Biochemist: How does a small helical protein grip a surface where exposed hydrocarbon sits among charged side chains? That is the problem at this site on a polymerase beta nucleotidyltransferase domain-containing protein from unclassified Ignavibacteria.

The target is MNEIGKLKLKITKVLESREDLVFAYLFGSRVKDCIRFGSDLDLALYFKTDPDILEIGGLVTQLELTVDIKIDIIKLNELPIQNPVLAYNILSEGILLFCKDITLANNYKKETLVGYFDFQPMHEKFNKRFLERLTTNNFAR

Our 65-residue minibinder starts as SKAVKKVIDEFESSKKKLKKMIKKLKKAAAKGDSEAKIKLLILAYQFKALVRQFRKQLQIVKEAQ

This is the structural model for those sequences.
Amino acid sequence: MNEIGKLKLKITKVLESREDLVFAYLFGSRVKDCIRFGSDLDLALYFKTDPDILEIGGLVTQLELTVDIKIDIIKLNELPIQNPVLAYNILSEGILLFCKDITLANNYKKETLVGYFDFQPMHEKFNKRFLERLTTNNFAR
Amino acid sequence: SKAVKKVIDEFESSKKKLKKMIKKLKKAAAKGDSEAKIKLLILAYQFKALVRQFRKQLQIVKEAQ
Repeated sequence: MNEIGKLKLKITKVLESREDLVFAYLFGSRVKDCIRFGSDLDLALYFKTDPDILEIGGLVTQLELTVDIKIDIIKLNELPIQNPVLAYNILSEGILLFCKDITLANNYKKETLVGYFDFQPMHEKFNKRFLERLTTNNFAR
Repeated sequence: SKAVKKVIDEFESSKKKLKKMIKKLKKAAAKGDSEAKIKLLILAYQFKALVRQFRKQLQIVKEAQ
């Protein structure tokens, strides 16, 4: 993982140095495509203060001029409400680049799970029944 | 729909702000300000990034509806 690892370190260094970012994920299958085929790199970022799209555009510009790769930014701050499935997928499949506040990140994971299960009633219903069955069987043994 | 309208409204507001900045820098660049010319190139790039981010955010919100 020399080329991908070097890219991750360079991006992480730029992002982690910013005071307005709390944690960040690298997301999507495009990491490999970005290096080999020129696909966009997806970054999922949690900000201290929710930025507007002009501020996000400025960050994209800074990153692309620094690393010379097309960057798409996914703002995590309201994502559990806006698109709970995407928020869950980012946390489940993404690569954590850095985290400055583990308590805030853990609370975000909880909010994402709540949003995901509220959006997916069948999935919530299945998990609830499954947990109840396991708990009952454990006690009966 | 509310989430889509919010994304569109934020984009239009940001676009207006950026056009104002570009207009001001164009005046300075026309007078020979070389720093304004460099900033203009950066803002032109930022405008393309803004449009790309708008499309991404719109897709994210629409996918959830």

Structural biologist: It has to cover the hydrocarbon without stranding the charges. Every structure and outcome here comes from a model, not an experiment. Each design mutates the best binder so far, the incumbent, and is compared with it.

Biochemist: What about serine 14 to phenylalanine, isoleucine 42 to valine and glutamine 46 to glutamate?

Structural biologist: Predicted affinity falls sharply, and no reliable complex emerges. In the incumbent, Ser14 touches target Leu54, Gln46 hydrogen-bonds to that leucine's backbone, and Ile42 grazes target Thr61. Bulk or charge beside the leucine may be responsible.

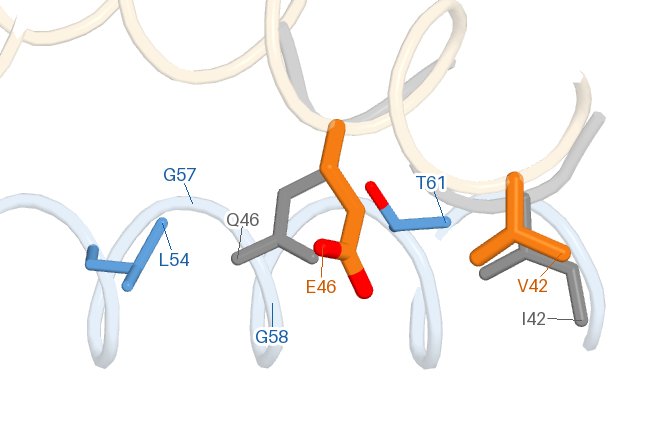
Glutamine 46 to glutamate and isoleucine 42 to valine near target Leu54 and Thr61, with old side chains gray, new ones orange and target residues blue. Here and below, any dashes link polar atoms that lie close in one sampled model; a bond that most other predictions lack is treated as absent in the text.

Biochemist: Lysine 6 to glutamine, leucine 50 to histidine and lysine 56 to glutamate?

Structural biologist: This ranks far worse, with no dependable placement. The lysines pair with target Glu78 and Asp42, while Leu50 covers target Ile53 and Leu54. Charge reversal or a polar ring against hydrocarbon could each be costly.

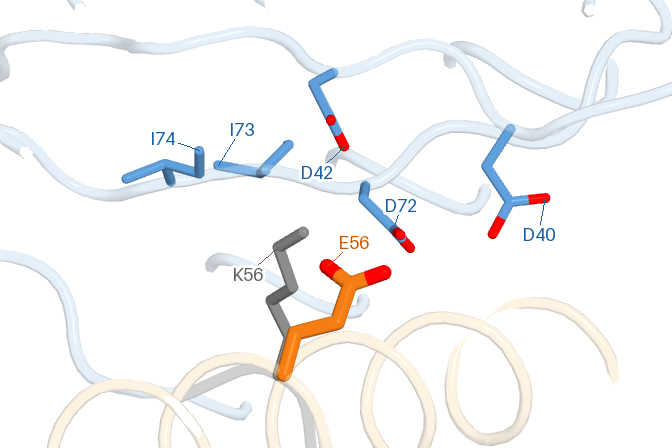
Lysine 56 to glutamate, overlaid on the incumbent's pose, near target Asp42 and Asp72.

Biochemist: Isoleucine 42 to arginine, alanine 49 to leucine and glutamine 53 to histidine?

Structural biologist: It is much less likely to bind, by the model, which cannot settle on a pose. Ala49 lies against target Gly57 and Val60, and Gln53 against target Ile53, Ile56 and Val60, so crowding is plausible.

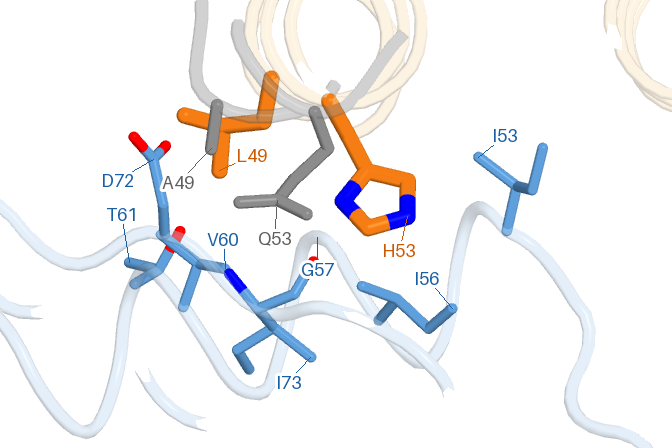
Glutamine 53 to histidine and alanine 49 to leucine near target Ile56, Gly57 and Val60.

Biochemist: Alanine 49 to proline, glutamine 53 to arginine and glutamate 63 to leucine?

Structural biologist: These are predicted to impair binding severely, leaving the complex uncertain. Proline could disrupt the binder's second helix, and arginine brings charge to a hydrophobic patch. Glu63 only brushes target Asn83.

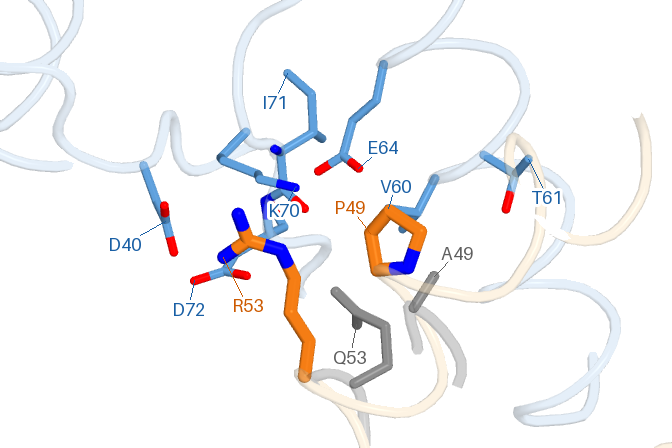
Glutamine 53 to arginine and alanine 49 to proline, overlaid on the incumbent's pose, near target Val60 and Asp72.

Biochemist: And alanine 64 to leucine alone?

Structural biologist: That is predicted to be deleterious. Near the binder's C-terminus, alanine rests on target Asn83, whereas leucine meets target Gln82 and Pro84. Perhaps the larger group fits this loop and helix edge poorly.

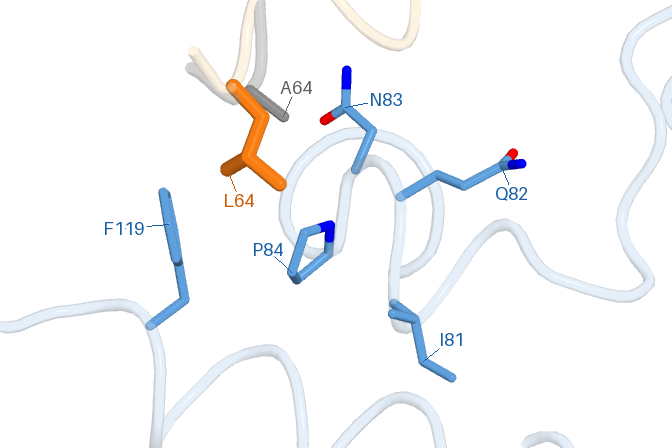
Alanine 64 to leucine beside target Gln82, Asn83 and Pro84.

Biochemist: Lysine 6 to histidine, arginine 52 to lysine and glutamine 53 to tyrosine?

Structural biologist: The design ranks worse. Lys52 keeps the salt bridges to target Glu64 and Asp72, but His6 loses target Glu78, and Tyr53 gives up a hydrogen bond to the backbone of target Ile73. Binder Glu10 also leaves target Ile53, so blame is hard to assign.

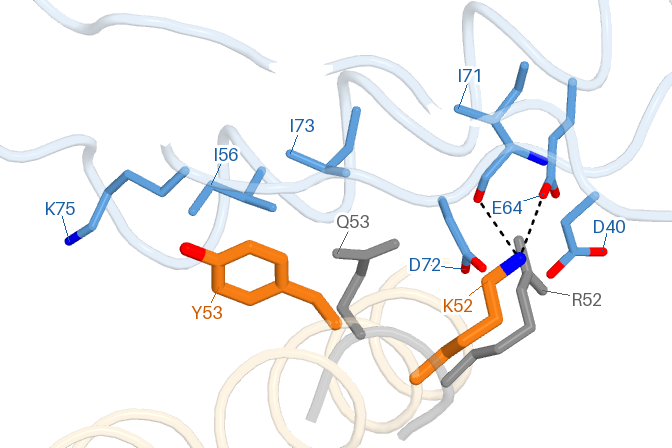
Arginine 52 to lysine and glutamine 53 to tyrosine near target Glu64, Asp72 and Ile73.

Biochemist: Glutamine 53 to valine by itself?

Structural biologist: Predicted affinity rises, making this the incumbent. Valine retains target Ile53 and Ile56, and binder Phe11 gains contact with that same Ile53. The backbone hydrogen bond goes, as does binder Lys56's bridge to target Asp42. I infer that compact hydrocarbon suits this patch better than a polar amide.

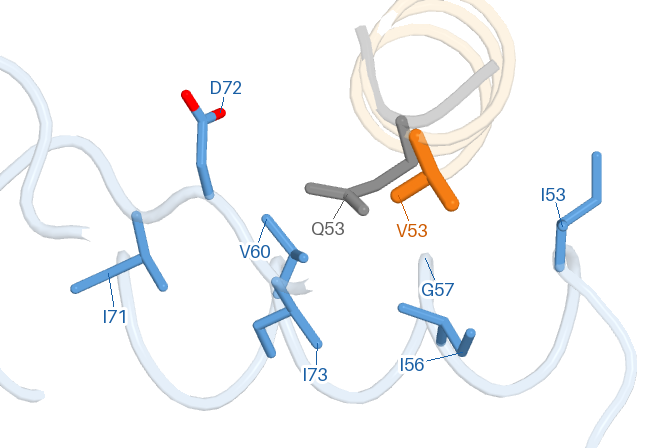
Glutamine 53 to valine near target Ile53, Ile56 and Ile73.

Biochemist: Serine 14 to arginine?

Structural biologist: Predicted affinity drops steeply, with no trustworthy pose. This one mutation in the binder's first helix suffices, suggesting that the space beside target Leu54 needs a small residue.

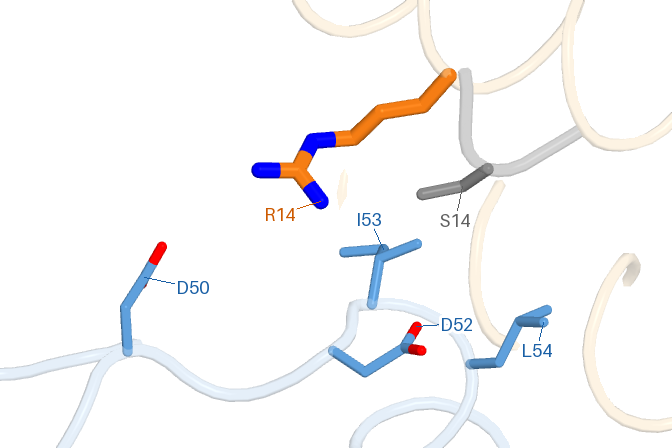
Serine 14 to arginine near target Asp52, Ile53 and Leu54.

Biochemist: Phenylalanine 11 to leucine, serine 14 to proline and valine 61 to lysine?

Structural biologist: They rank far worse, and placement is unreliable. Val61 has no consistent contact to lose, but Phe11 and Ser14 touch target Ile53 and Leu54. Proline, though small, may distort their helix.

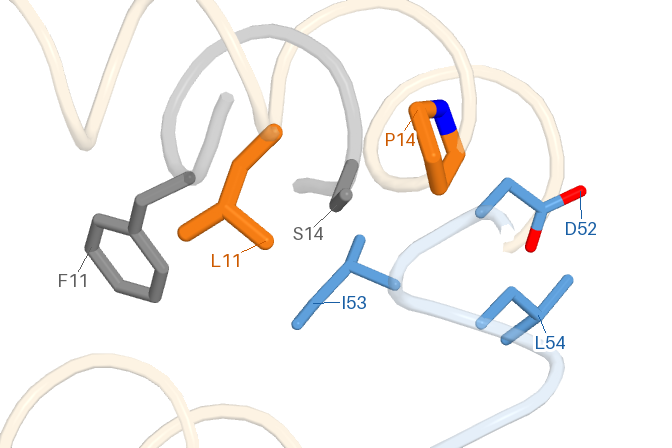
Serine 14 to proline and phenylalanine 11 to leucine near target Ile53 and Leu54.

Biochemist: Lysine 17 to arginine, glutamine 57 to methionine and isoleucine 60 to aspartate?

Structural biologist: The trio is predicted to be strongly deleterious, without a credible complex. Arginine preserves the charge facing target Asp52, while methionine replaces an amide that can hydrogen-bond to target Gln82. I suspect the aspartate most, since Ile60 nestles against target Ile74 and Leu86.

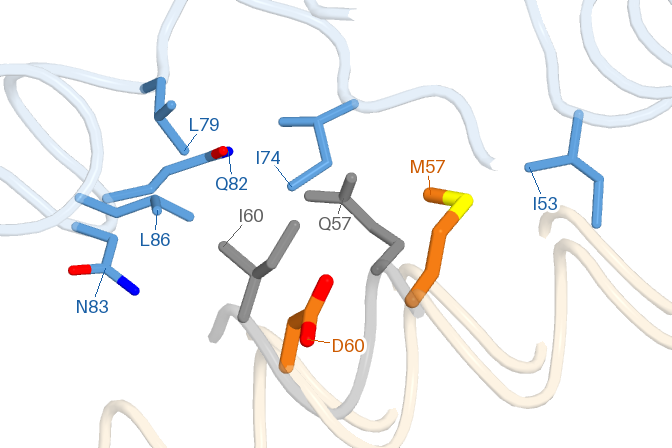
Isoleucine 60 to aspartate and glutamine 57 to methionine near target Ile74, Gln82 and Leu86.

Biochemist: Alanine 3 to methionine, lysine 15 to leucine and alanine 64 to glycine?

Structural biologist: Together they are predicted to improve binding, and all three carry forward. Met3 reaches target Gln82, where alanine has no steady partner. Gly64 only skims target Gln82 and Asn83, and position 15 stays off the interface. No single mutation can take the credit.

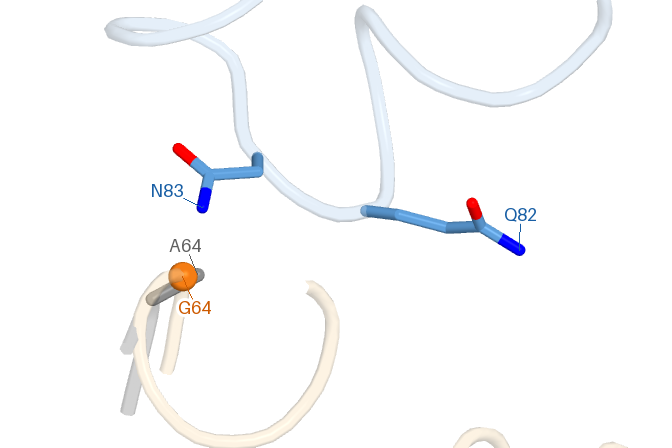
Alanine 64 to glycine beside target Gln82 and Asn83.

Biochemist: Glutamate 10 to aspartate, glutamine 46 to asparagine and valine 53 to alanine?

Structural biologist: The set is predicted to be neutral, so the incumbent stays. Asp10 trades a salt bridge with target Lys75 for a hydrogen bond to target Ile53's backbone. Asn46 shifts from target Leu54 to Thr61, and Ala53 keeps only target Ile56. Gains and losses may cancel.

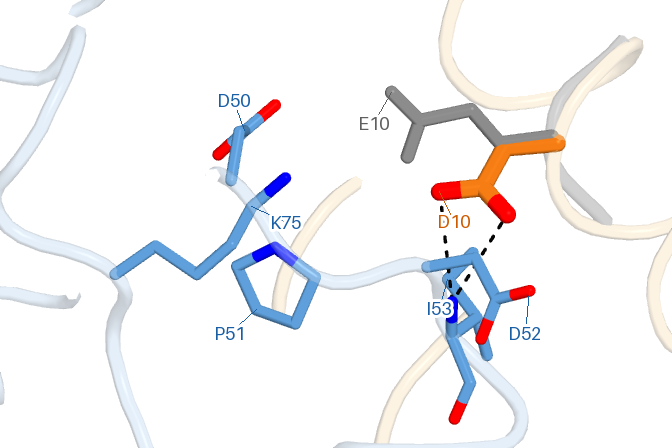
Glutamate 10 to aspartate near target Asp52, Ile53 and Lys75.

Biochemist: Lysine 6 to arginine, glutamine 46 to arginine and lysine 56 to arginine?

Structural biologist: Predicted affinity hardly moves. Arg6 still pairs with target Glu78, and Arg46 still hydrogen-bonds to target Leu54's backbone. Arg56 adds a salt bridge to target Asp72, without evident benefit overall.

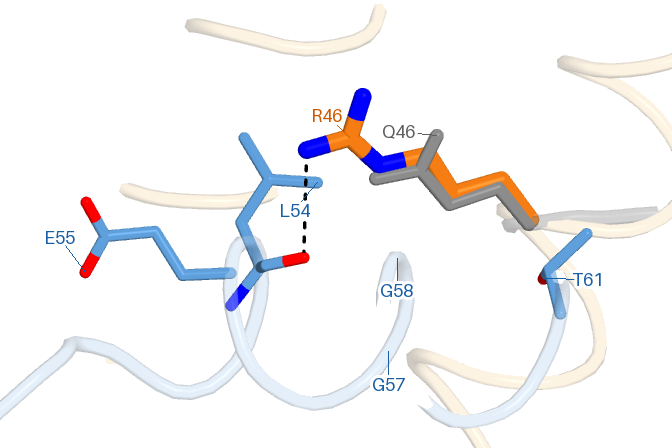
Glutamine 46 to arginine near target Leu54, Gly57 and Gly58.

Biochemist: Isoleucine 8 to lysine?

Structural biologist: It ranks about the same, presumably because neither side chain engages the target consistently.

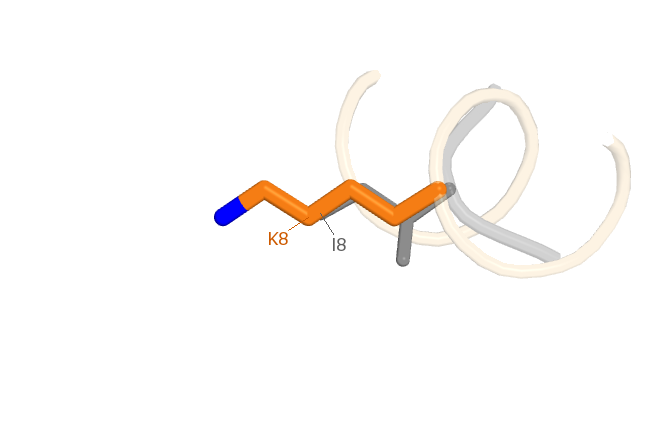
Isoleucine 8 to lysine, with no target residue close enough to draw.

Biochemist: Glutamate 10 to methionine, leucine 50 to phenylalanine and isoleucine 60 to valine?

Structural biologist: By the model, this is far less likely to bind. Met10 loses the bridge to target Lys75, and the shorter Val60 loses target Ile74. Phe50 still meets target Ile53 and Leu54, but binder Lys17 and Gln46 stop packing against that leucine. The ring might be wedging them away.

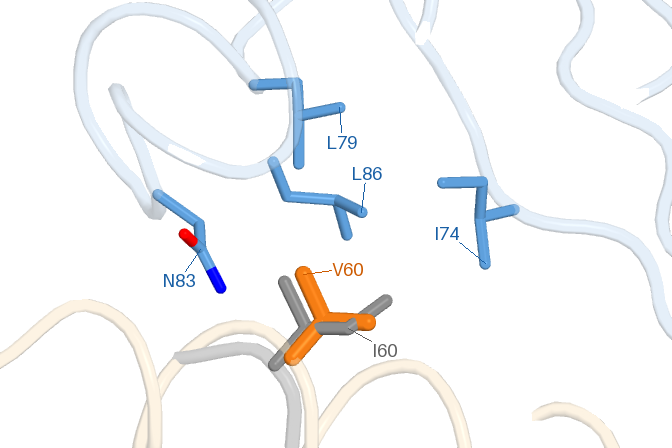
Isoleucine 60 to valine near target Ile74, Asn83 and Leu86.

Biochemist: Glutamate 10 to aspartate, lysine 17 to arginine and tyrosine 45 to leucine?

Structural biologist: This ranks better and becomes the incumbent. Asp10 again exchanges target Lys75 for the backbone of target Ile53, despite the like charge of target Asp52 nearby. Arg17 keeps the bridge to that aspartate. Leu45 abandons tyrosine's contacts with target Thr61 and Glu64 for hydrophobic contact with target Leu65. Their separate contributions are unresolved.

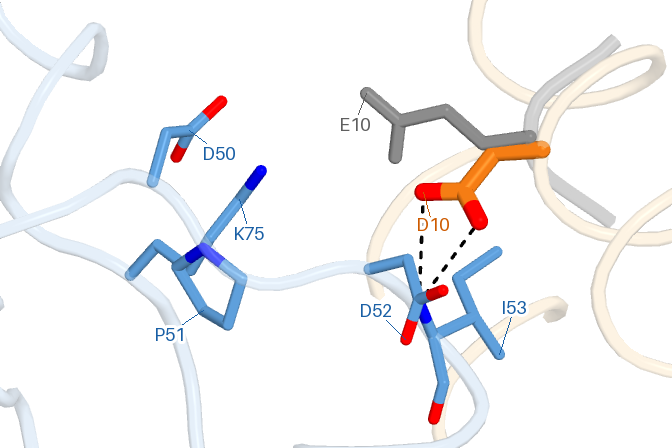
Glutamate 10 to aspartate beside target Asp52, Ile53 and Lys75.

Biochemist: Lysine 6 to leucine, leucine 50 to threonine and valine 61 to threonine?

Structural biologist: Predicted affinity is essentially unchanged, so none is kept. Leu6 loses target Glu78, Thr50 holds target Ile53 and Leu54, and Thr61 loosens valine's contact with target Gln82. New contacts, including binder Met3 with target Ile81, may compensate.

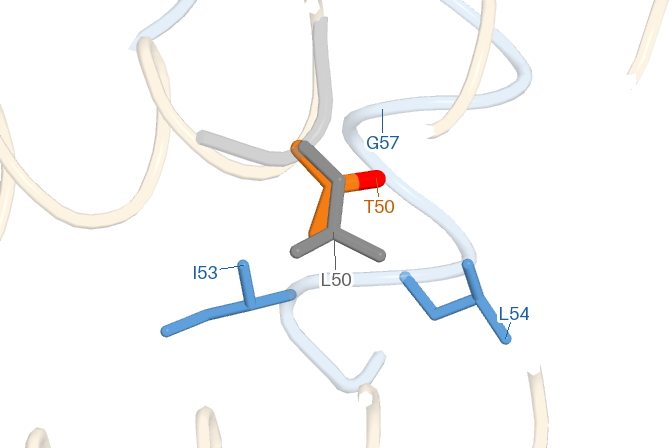
Leucine 50 to threonine near target Ile53, Leu54 and Gly57.

Biochemist: Which design is best overall?

Structural biologist: The one carrying Met3, Asp10, Leu15, Arg17, Leu45, Val53 and Gly64. It ranks far better than the start, with a confidently predicted interface.

Its sequence is SKMVKKVIDDFESSLKRLKKMIKKLKKAAAKGDSEAKIKLLILALQFKALVRVFRKQLQIVKEGQ

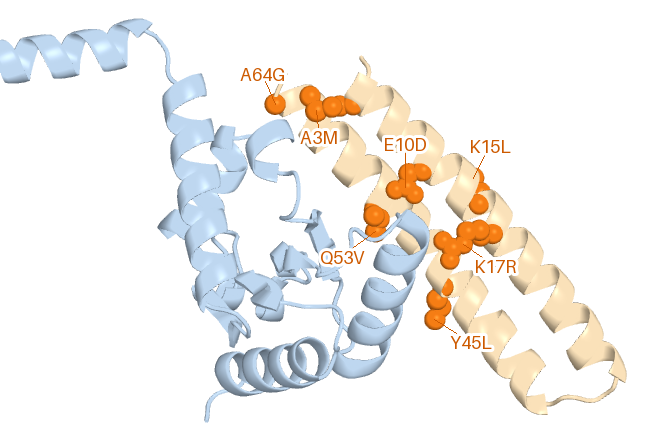
The final complex, with the target pale blue, the binder pale orange and side chains that differ from the start as orange spheres.

Biochemist: So what does this target want?

Structural biologist: The predictions favor close coverage of its Ile53 and Leu54 by a small residue at binder position 14, leucine or threonine at 50, and compact hydrocarbon at 53. Binder Ala49 against target Gly57, and Ile60 against target Ile74 and Leu86, look worth preserving. Around that core, the favored design pairs Arg17 with target Asp52 and Arg52 with target Glu64 and Asp72, while Asp10 and Gln46 hydrogen-bond to the target's backbone. Its Met3 and Leu45 extend the edges to target Gln82 and Leu65.

Single mutations argue against arginine at binder position 14 and leucine at 64. Less certainly, because the evidence comes from combinations, the predictions disfavor helical prolines, rings at 50 or 53, and acids at 46, 56 or 60.